# Minibinder substitutions against a Moraxellaceae HINT domain-containing protein

The target was a HINT domain-containing protein from Moraxellaceae.

Target sequence: MTGGAGGFVIKAGGKVISKVFKSKEAAEKVLAEAKRVSTVNKNTANTKNPTQPKATCTTGTACFTAGTLIETSEGLKTIETFTGGELVWTRNDITLEYGYRPVIATKATPDQPIFQVTVKNHQGDIETLETTAEHPFWIKDTGWLKAFLLEQGMILLDRNNQEVEVISQYLLPNHTDTVYNIEVDDFHTYHVGRLGVWLGV

Starting minibinder: MYDLLQRAIFAFMREVYRLPDGDSIVELTIFDENGNEVLEVEPALDEESREELFAALRDILMDYAAGKNADIFSGKTLSYYRIRVQ

A model of the two together, with the target as the first chain:
Amino acid sequence: MTGGAGGFVIKAGGKVISKVFKSKEAAEKVLAEAKRVSTVNKNTANTKNPTQPKATCTTGTACFTAGTLIETSEGLKTIETFTGGELVWTRNDITLEYGYRPVIATKATPDQPIFQVTVKNHQGDIETLETTAEHPFWIKDTGWLKAFLLEQGMILLDRNNQEVEVISQYLLPNHTDTVYNIEVDDFHTYHVGRLGVWLGV
Amino acid sequence: MYDLLQRAIFAFMREVYRLPDGDSIVELTIFDENGNEVLEVEPALDEESREELFAALRDILMDYAAGKNADIFSGKTLSYYRIRVQ
């Protein structure tokens, strides 16, 4: 019964087509009416979680389409070919130290909508990553941000701590695909693509 | 019209995530070319609700792209959107 007090209503043409209430309906109504008065506490800005560890393709976790390259100790390897034990180039999001850590789990999830993130490095190289909208990306000087919150001009980091700029993002219409995830021991992060973009799990 | 809907949803979700928890005074309204309200979204109050809200809006967007939800969009031309922050 102590779920979050949150909820939302989506209406189309005046008709409710989606509704979620996590607590008593009375709580939602009262909170909506009174909330403007009580919310100037600056304790919580945006939800940022520097320790986002779980490797799932469900709510709030990350996946990539087949062919996505992952940086390993043996070179670049496509994400769908991982079986476990491969050493991947990873970075601790608290200490910022690099290292190799083994993949300890893999997962494939069919029929997921595909989100494109296009990035550009200082050399002018451009790459489009095919991921899920919920995938966390590390933003220089900010921390983790889900892919669908990215904006043009945001700065990511690559395998060598060099800047990579977000150029665009786009959720493909009429396109779903199987997406893959890996779980990296200890540090939980990895680097993807030819440009080696650092991102989470 | 797909690009307009996607832009509206993503702009709205950026505002939802920018505000502190418990500050859910962000509303999205999408209008047709005659100024009629086609879609209206009322706020999320916590992180779990924000994730569920995005999933619901993403599904609506995907269904729109696939030609589903005809009764919602009924051949209307989506023209503009409004995000209200209070």

All structures were modelled, and every effect on binding was predicted from those models rather than measured.

## Trial 1: E51D

In our computational screen, E51D was predicted to leave binding about unchanged. In the binder's second helix, E51 had packed against target K146 and formed a salt bridge with it. The shorter aspartate kept only the bridge, suggesting that the packing added little. The starting design remained the incumbent.

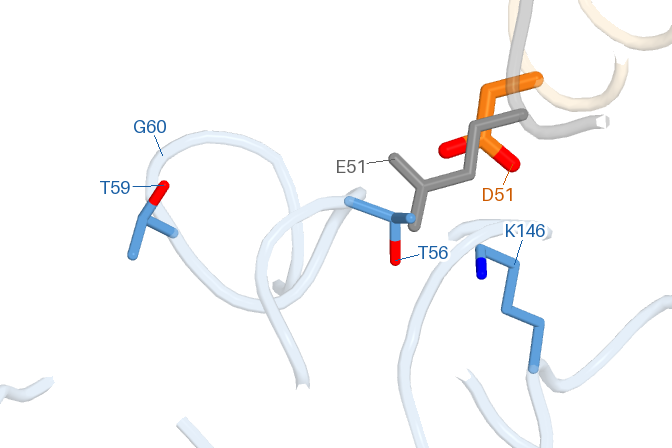
E51D is shown with the old side chain gray, the new one orange, and target residues, including K146, blue. Dashes in these pictures mark polar contacts in a single prediction; the discussion ignores those that don't recur across predictions.

## Trial 2: Y17E

Y17E came next, and predicted affinity worsened. Y17, in the binder's first helix, had rested on target F148 and L149. With glutamate there, no reliable bound arrangement emerged. A charged group was probably a poor match for those hydrophobic neighbors, and Y17 stayed.

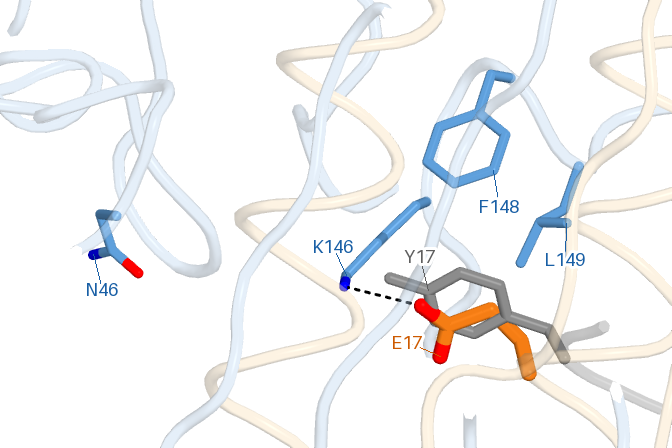
Y17E is shown near target K146, F148 and L149.

## Trial 3: I25V

Predicted affinity after I25V was about the same. Neither side chain made lasting target contact from this position in the binder's first strand. Elsewhere, binder A44 gained packing and a backbone hydrogen bond with target G7, while binder E42 lost its salt bridge to target K11 and binder L45 left target A5. The substitution was not kept.

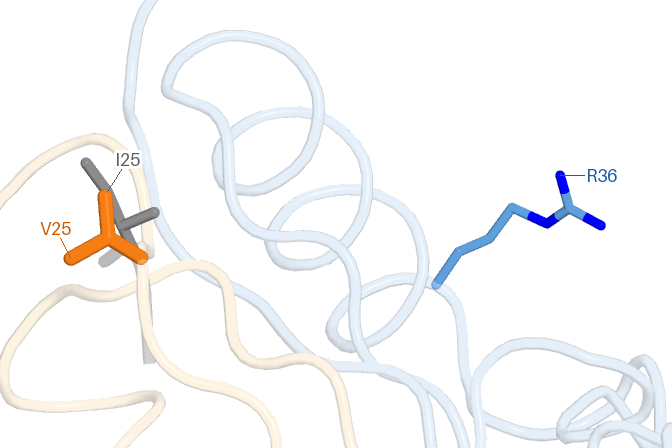
I25V is shown with target R36.

## Trial 4: L39V

L39V was predicted to weaken binding greatly. L39, in the binder's second strand, had packed against target I10, between binder residues that hydrogen-bonded to the target backbone. The valine variant could not be placed with confidence. Valine generally suits strands, so its shorter reach was a likelier problem. The incumbent kept L39.

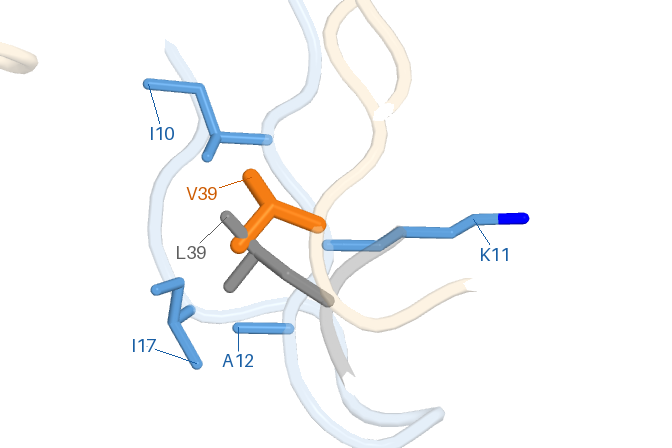
L39V is shown beside target I10, K11, A12 and I17.

## Trial 5: E37L

With E37L, modelled affinity worsened sharply. Binder E37, in the loop before the second strand, had only grazed target G13, yet the leucine variant gave no dependable model of the complex. So faint a contact did not explain the loss, and E37 was retained.

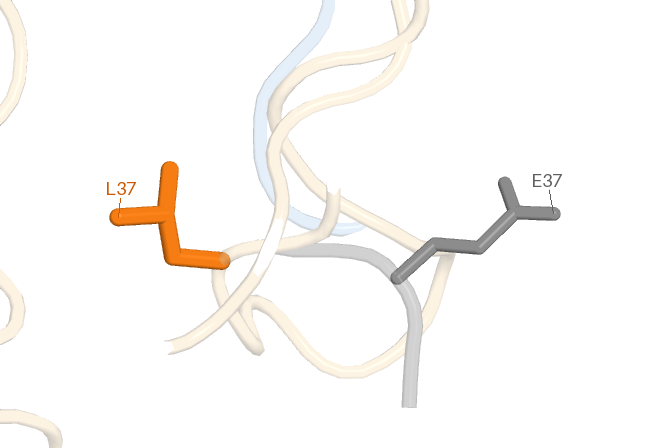
E37L is overlaid on the earlier design's pose, with no target residue near enough to draw.

## Trial 6: L61N

Expected affinity after L61N was much reduced. L61, in the binder's second helix, had only brushed target L171, and asparagine left the binding arrangement uncertain. Being polar and a poor helix former, it may have unsettled the helix whose neighboring residues gripped the target. L61 stayed.

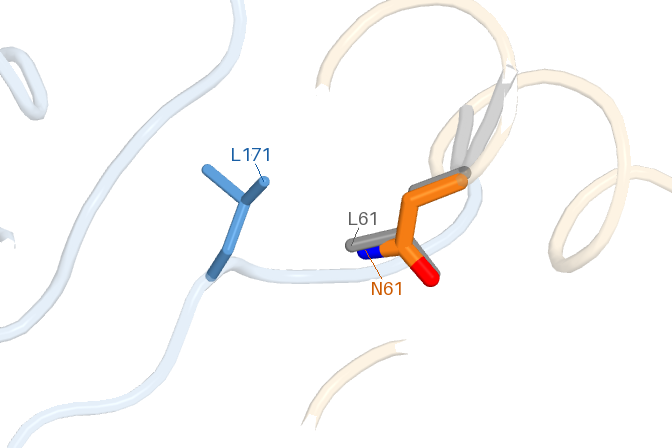
L61N is overlaid on the earlier design's pose, near target L171.

## Trial 7: P43H

The screen predicted that P43H would strengthen binding greatly. Proline, at the end of the binder's second strand, had scarcely reached target G7 and F8, whereas histidine packed against F8. Binder A44 gained packing on target G6 and a backbone hydrogen bond with G7, and binder L39 moved from target I10 to A12. The E42 salt bridge and the L45 contact with target A5 were lost.

Those losses and the G7 bond had also appeared with I25V, to no net effect. The new ring contact, perhaps helped by release of proline's backbone constraint, was therefore the more plausible source of the gain. This variant became the incumbent.

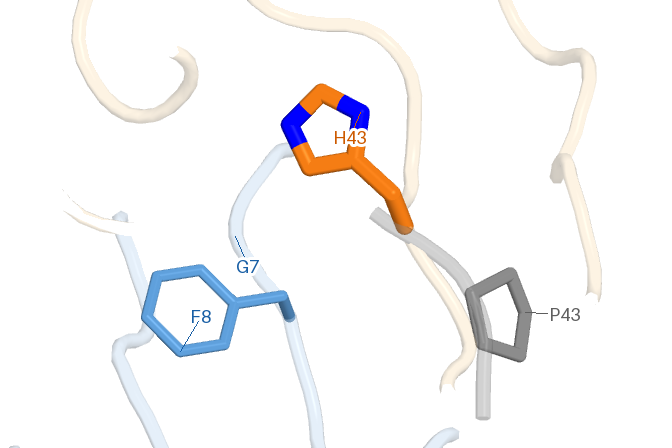
P43H is shown beside target G7 and F8.

## Trial 8: A44G

A44G followed, and predicted affinity improved. In the loop after the binder's second strand, glycine gave up alanine's packing on target G6 but kept the backbone hydrogen bond to G7. Binder D21 gained a salt bridge with target K24, and binder E48 stopped packing on target K22. Glycine's flexibility may have eased the fit against the target's glycine-rich loop, though the contacts did not settle this. The new incumbent carried P43H and A44G.

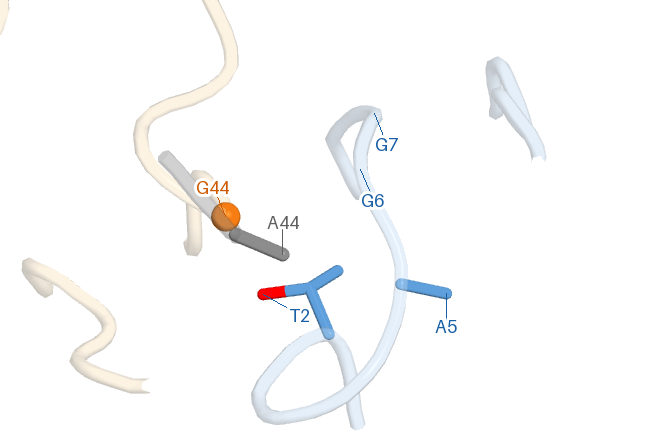
A44G is shown with target T2, A5, G6 and G7.

## Trial 9: E40Q

Computed affinity after E40Q was essentially unchanged. Both residues made the same backbone hydrogen bond from the binder's second strand to target K11. That bond did not involve the side chain, which probably made the charge dispensable. The incumbent kept E40.

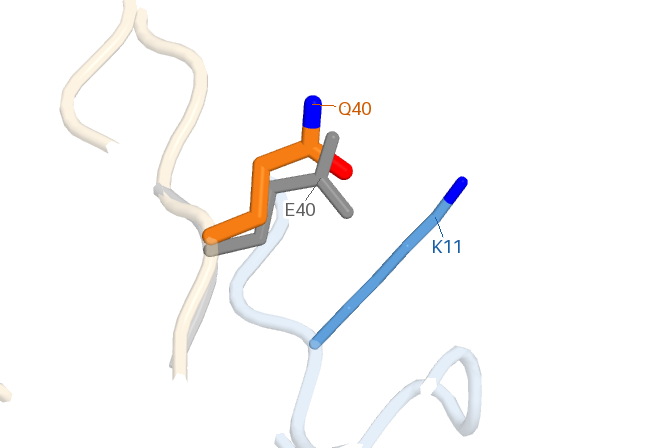
E40Q is shown beside target K11.

## Trial 10: Q6T

Q6T was predicted to weaken binding severely. From the binder's first helix, Q6 had packed on target Y170 and L171 and hydrogen-bonded to the L171 backbone. The threonine variant had no convincing bound model. Its short, branched side chain probably could not reach that backbone, and it is also less suited to helices. Q6 stayed.

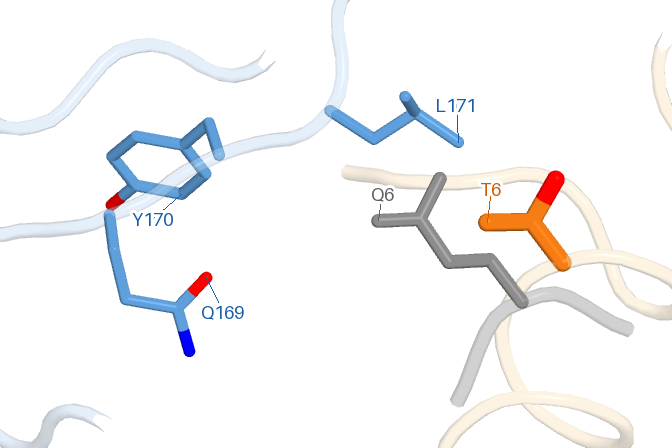
Q6T is shown with target Q169, Y170 and L171.

## Trial 11: Y17V

For Y17V, modelled affinity was far worse. Valine still touched target L149 but lost the tyrosine's contact with F148. Alongside Y17E, this suggested that being hydrophobic was not enough at this binder position, and that size or shape also mattered. The incumbent was unchanged.

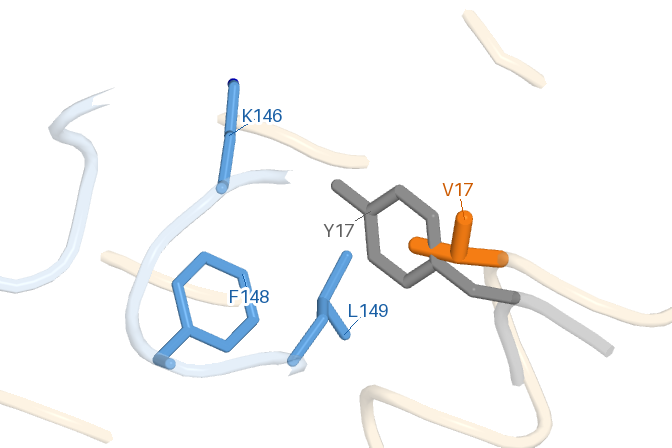
Y17V is shown near target K146, F148 and L149.

## Trial 12: R58L

Predicted affinity after R58L held about level. In the binder's second helix, arginine's salt bridge to target E134 gave way to leucine packing on target L171. Binder D21 also lost its bridge to target K24, and binder S49 its packing on target K22. The hydrophobic contact may have offset these losses, or they may have mattered little. R58 was retained.

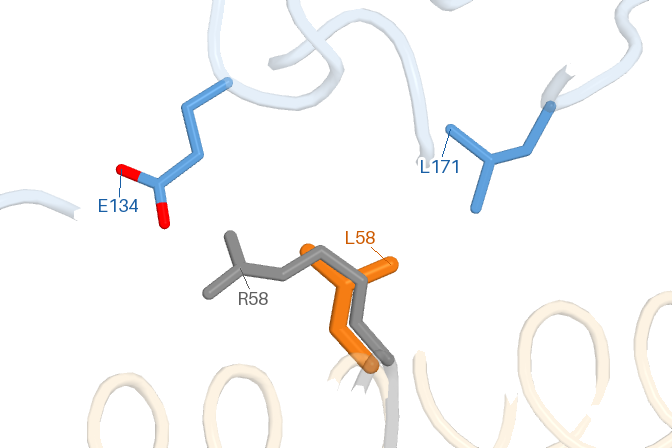
R58L is shown with target E134 and L171.

## Trial 13: L53K

In the screen, L53K was predicted to weaken binding substantially. Lysine, like leucine, packed on target F8 from the binder's second helix, but the binder shifted on the target. Binder H43 lost F8, G44 lost its backbone bond to target G7, and the D21 salt bridge disappeared. A charge in this hydrophobic cluster probably disrupted the contacts around it. L53 stayed.

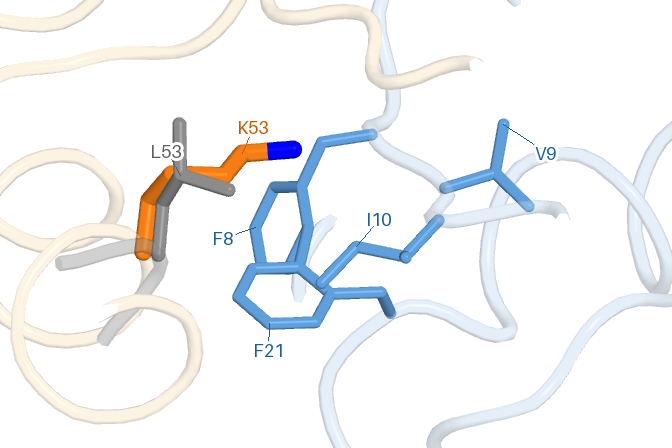
L53K is shown with target F8, V9, I10 and F21.

## Trial 14: F10M

F10M was next, and expected affinity fell steeply. Binder F10, in the first helix, had packed against target F115, F148 and L171, while methionine only skimmed target residues F148 through E151. The binder repositioned, with I9 reaching target F148, R14 bonding to the target L149 backbone and F54 meeting target K146. Meanwhile, binder Y2 lost its hydrogen bond to target L171, and binder D3 lost target Y170. The rigid ring appeared to seat the helix in a way flexible methionine could not, and F10 was kept.

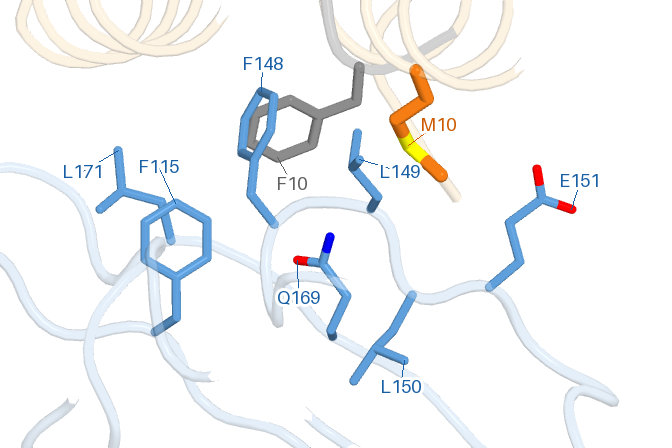
F10M is shown with target F115, F148, L149, E151 and L171.

## Trial 15: Y17F

Modelled affinity after Y17F was greatly reduced. Phenylalanine kept the packing on target F148 and L149, and binder L53 gained target I10, but binder F10 lost F148 and the D21 salt bridge broke. No hydrogen bond to the target had been seen for the tyrosine hydroxyl, so the contacts did not account for a drop this large. All three replacements pointed to a preference for tyrosine itself, which stayed.

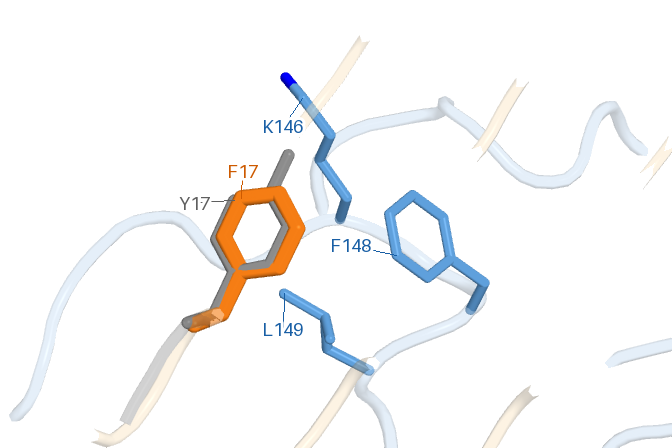
Y17F is shown near target K146, F148 and L149.

## Trial 16: S49I

S49I was predicted to weaken binding markedly. Early in the binder's second helix, serine had packed on target F8 and K22, whereas isoleucine lay against G6, G7 and F8. Binder D46 and E48 gained salt bridges with target K22, but D46 lost its hydrogen bond to the target G7 backbone, and the D21 bridge was lost too. The bulkier side chain may have crowded the target loop. The incumbent kept S49.

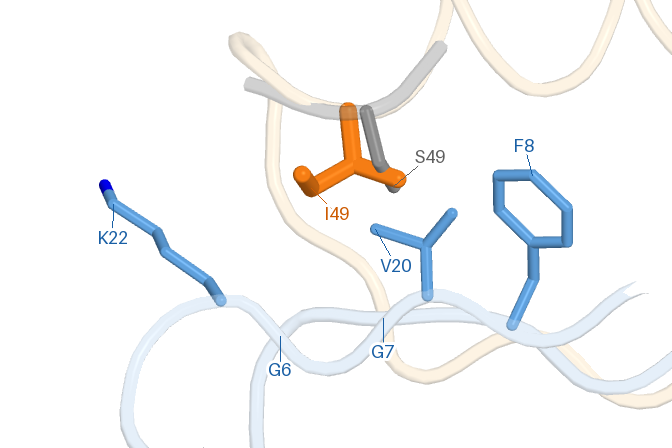
S49I is shown with target G6, G7, F8, V20 and K22.

## The best design

The best design came from trial 8 and carried P43H and A44G. It was predicted to bind far better than the start, with a confidently modelled interface.

Final sequence: MYDLLQRAIFAFMREVYRLPDGDSIVELTIFDENGNEVLEVEHGLDEESREELFAALRDILMDYAAGKNADIFSGKTLSYYRIRVQ

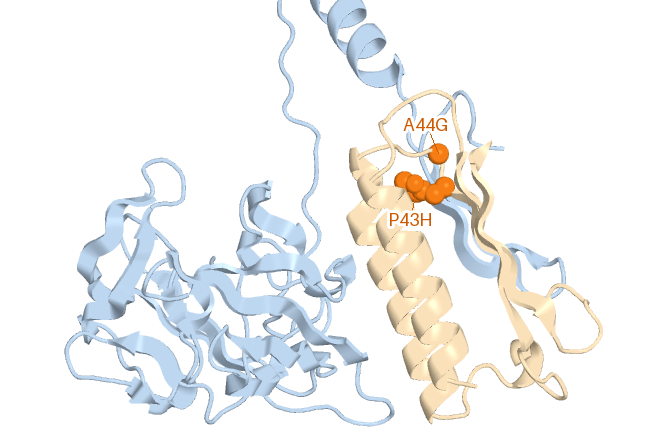
The whole final complex is shown with the target pale blue, the binder pale orange, and the side chains changed by P43H and A44G as orange spheres.

## What this target wants from a binder

The predictions favored a binder that gripped two regions. At the target's N-terminal strand and loop, binder V38, E40, E42 and G44 paired backbone to backbone with target G13, K11, V9 and G7. Around this pairing, the models preferred leucine at binder positions 39 and 53, histidine at 43 against target F8, and small residues at 44 and 49. Binder V41, L57 and I60 covered target I10 but were not varied.

On the target surface formed by F115, F148, L149, Y170 and L171, the predictions favored the binder's aromatic F10, specifically tyrosine at 17, and the long, polar Q6 reaching the L171 backbone. Binder Y2, F54 and M62 added packing in and around this region, also untested.

Binder positions 25, 40, 51 and 58 each tolerated the one substitution tried, and extra salt bridges were no dependable sign of better predicted binding. The models argued against charge at 17 or 53, shorter side chains at 6 or 39, bulk at 49 and loss of the ring at 10. They also favored keeping binder E37 and L61, whose slight target contacts understated the predicted cost of replacing them.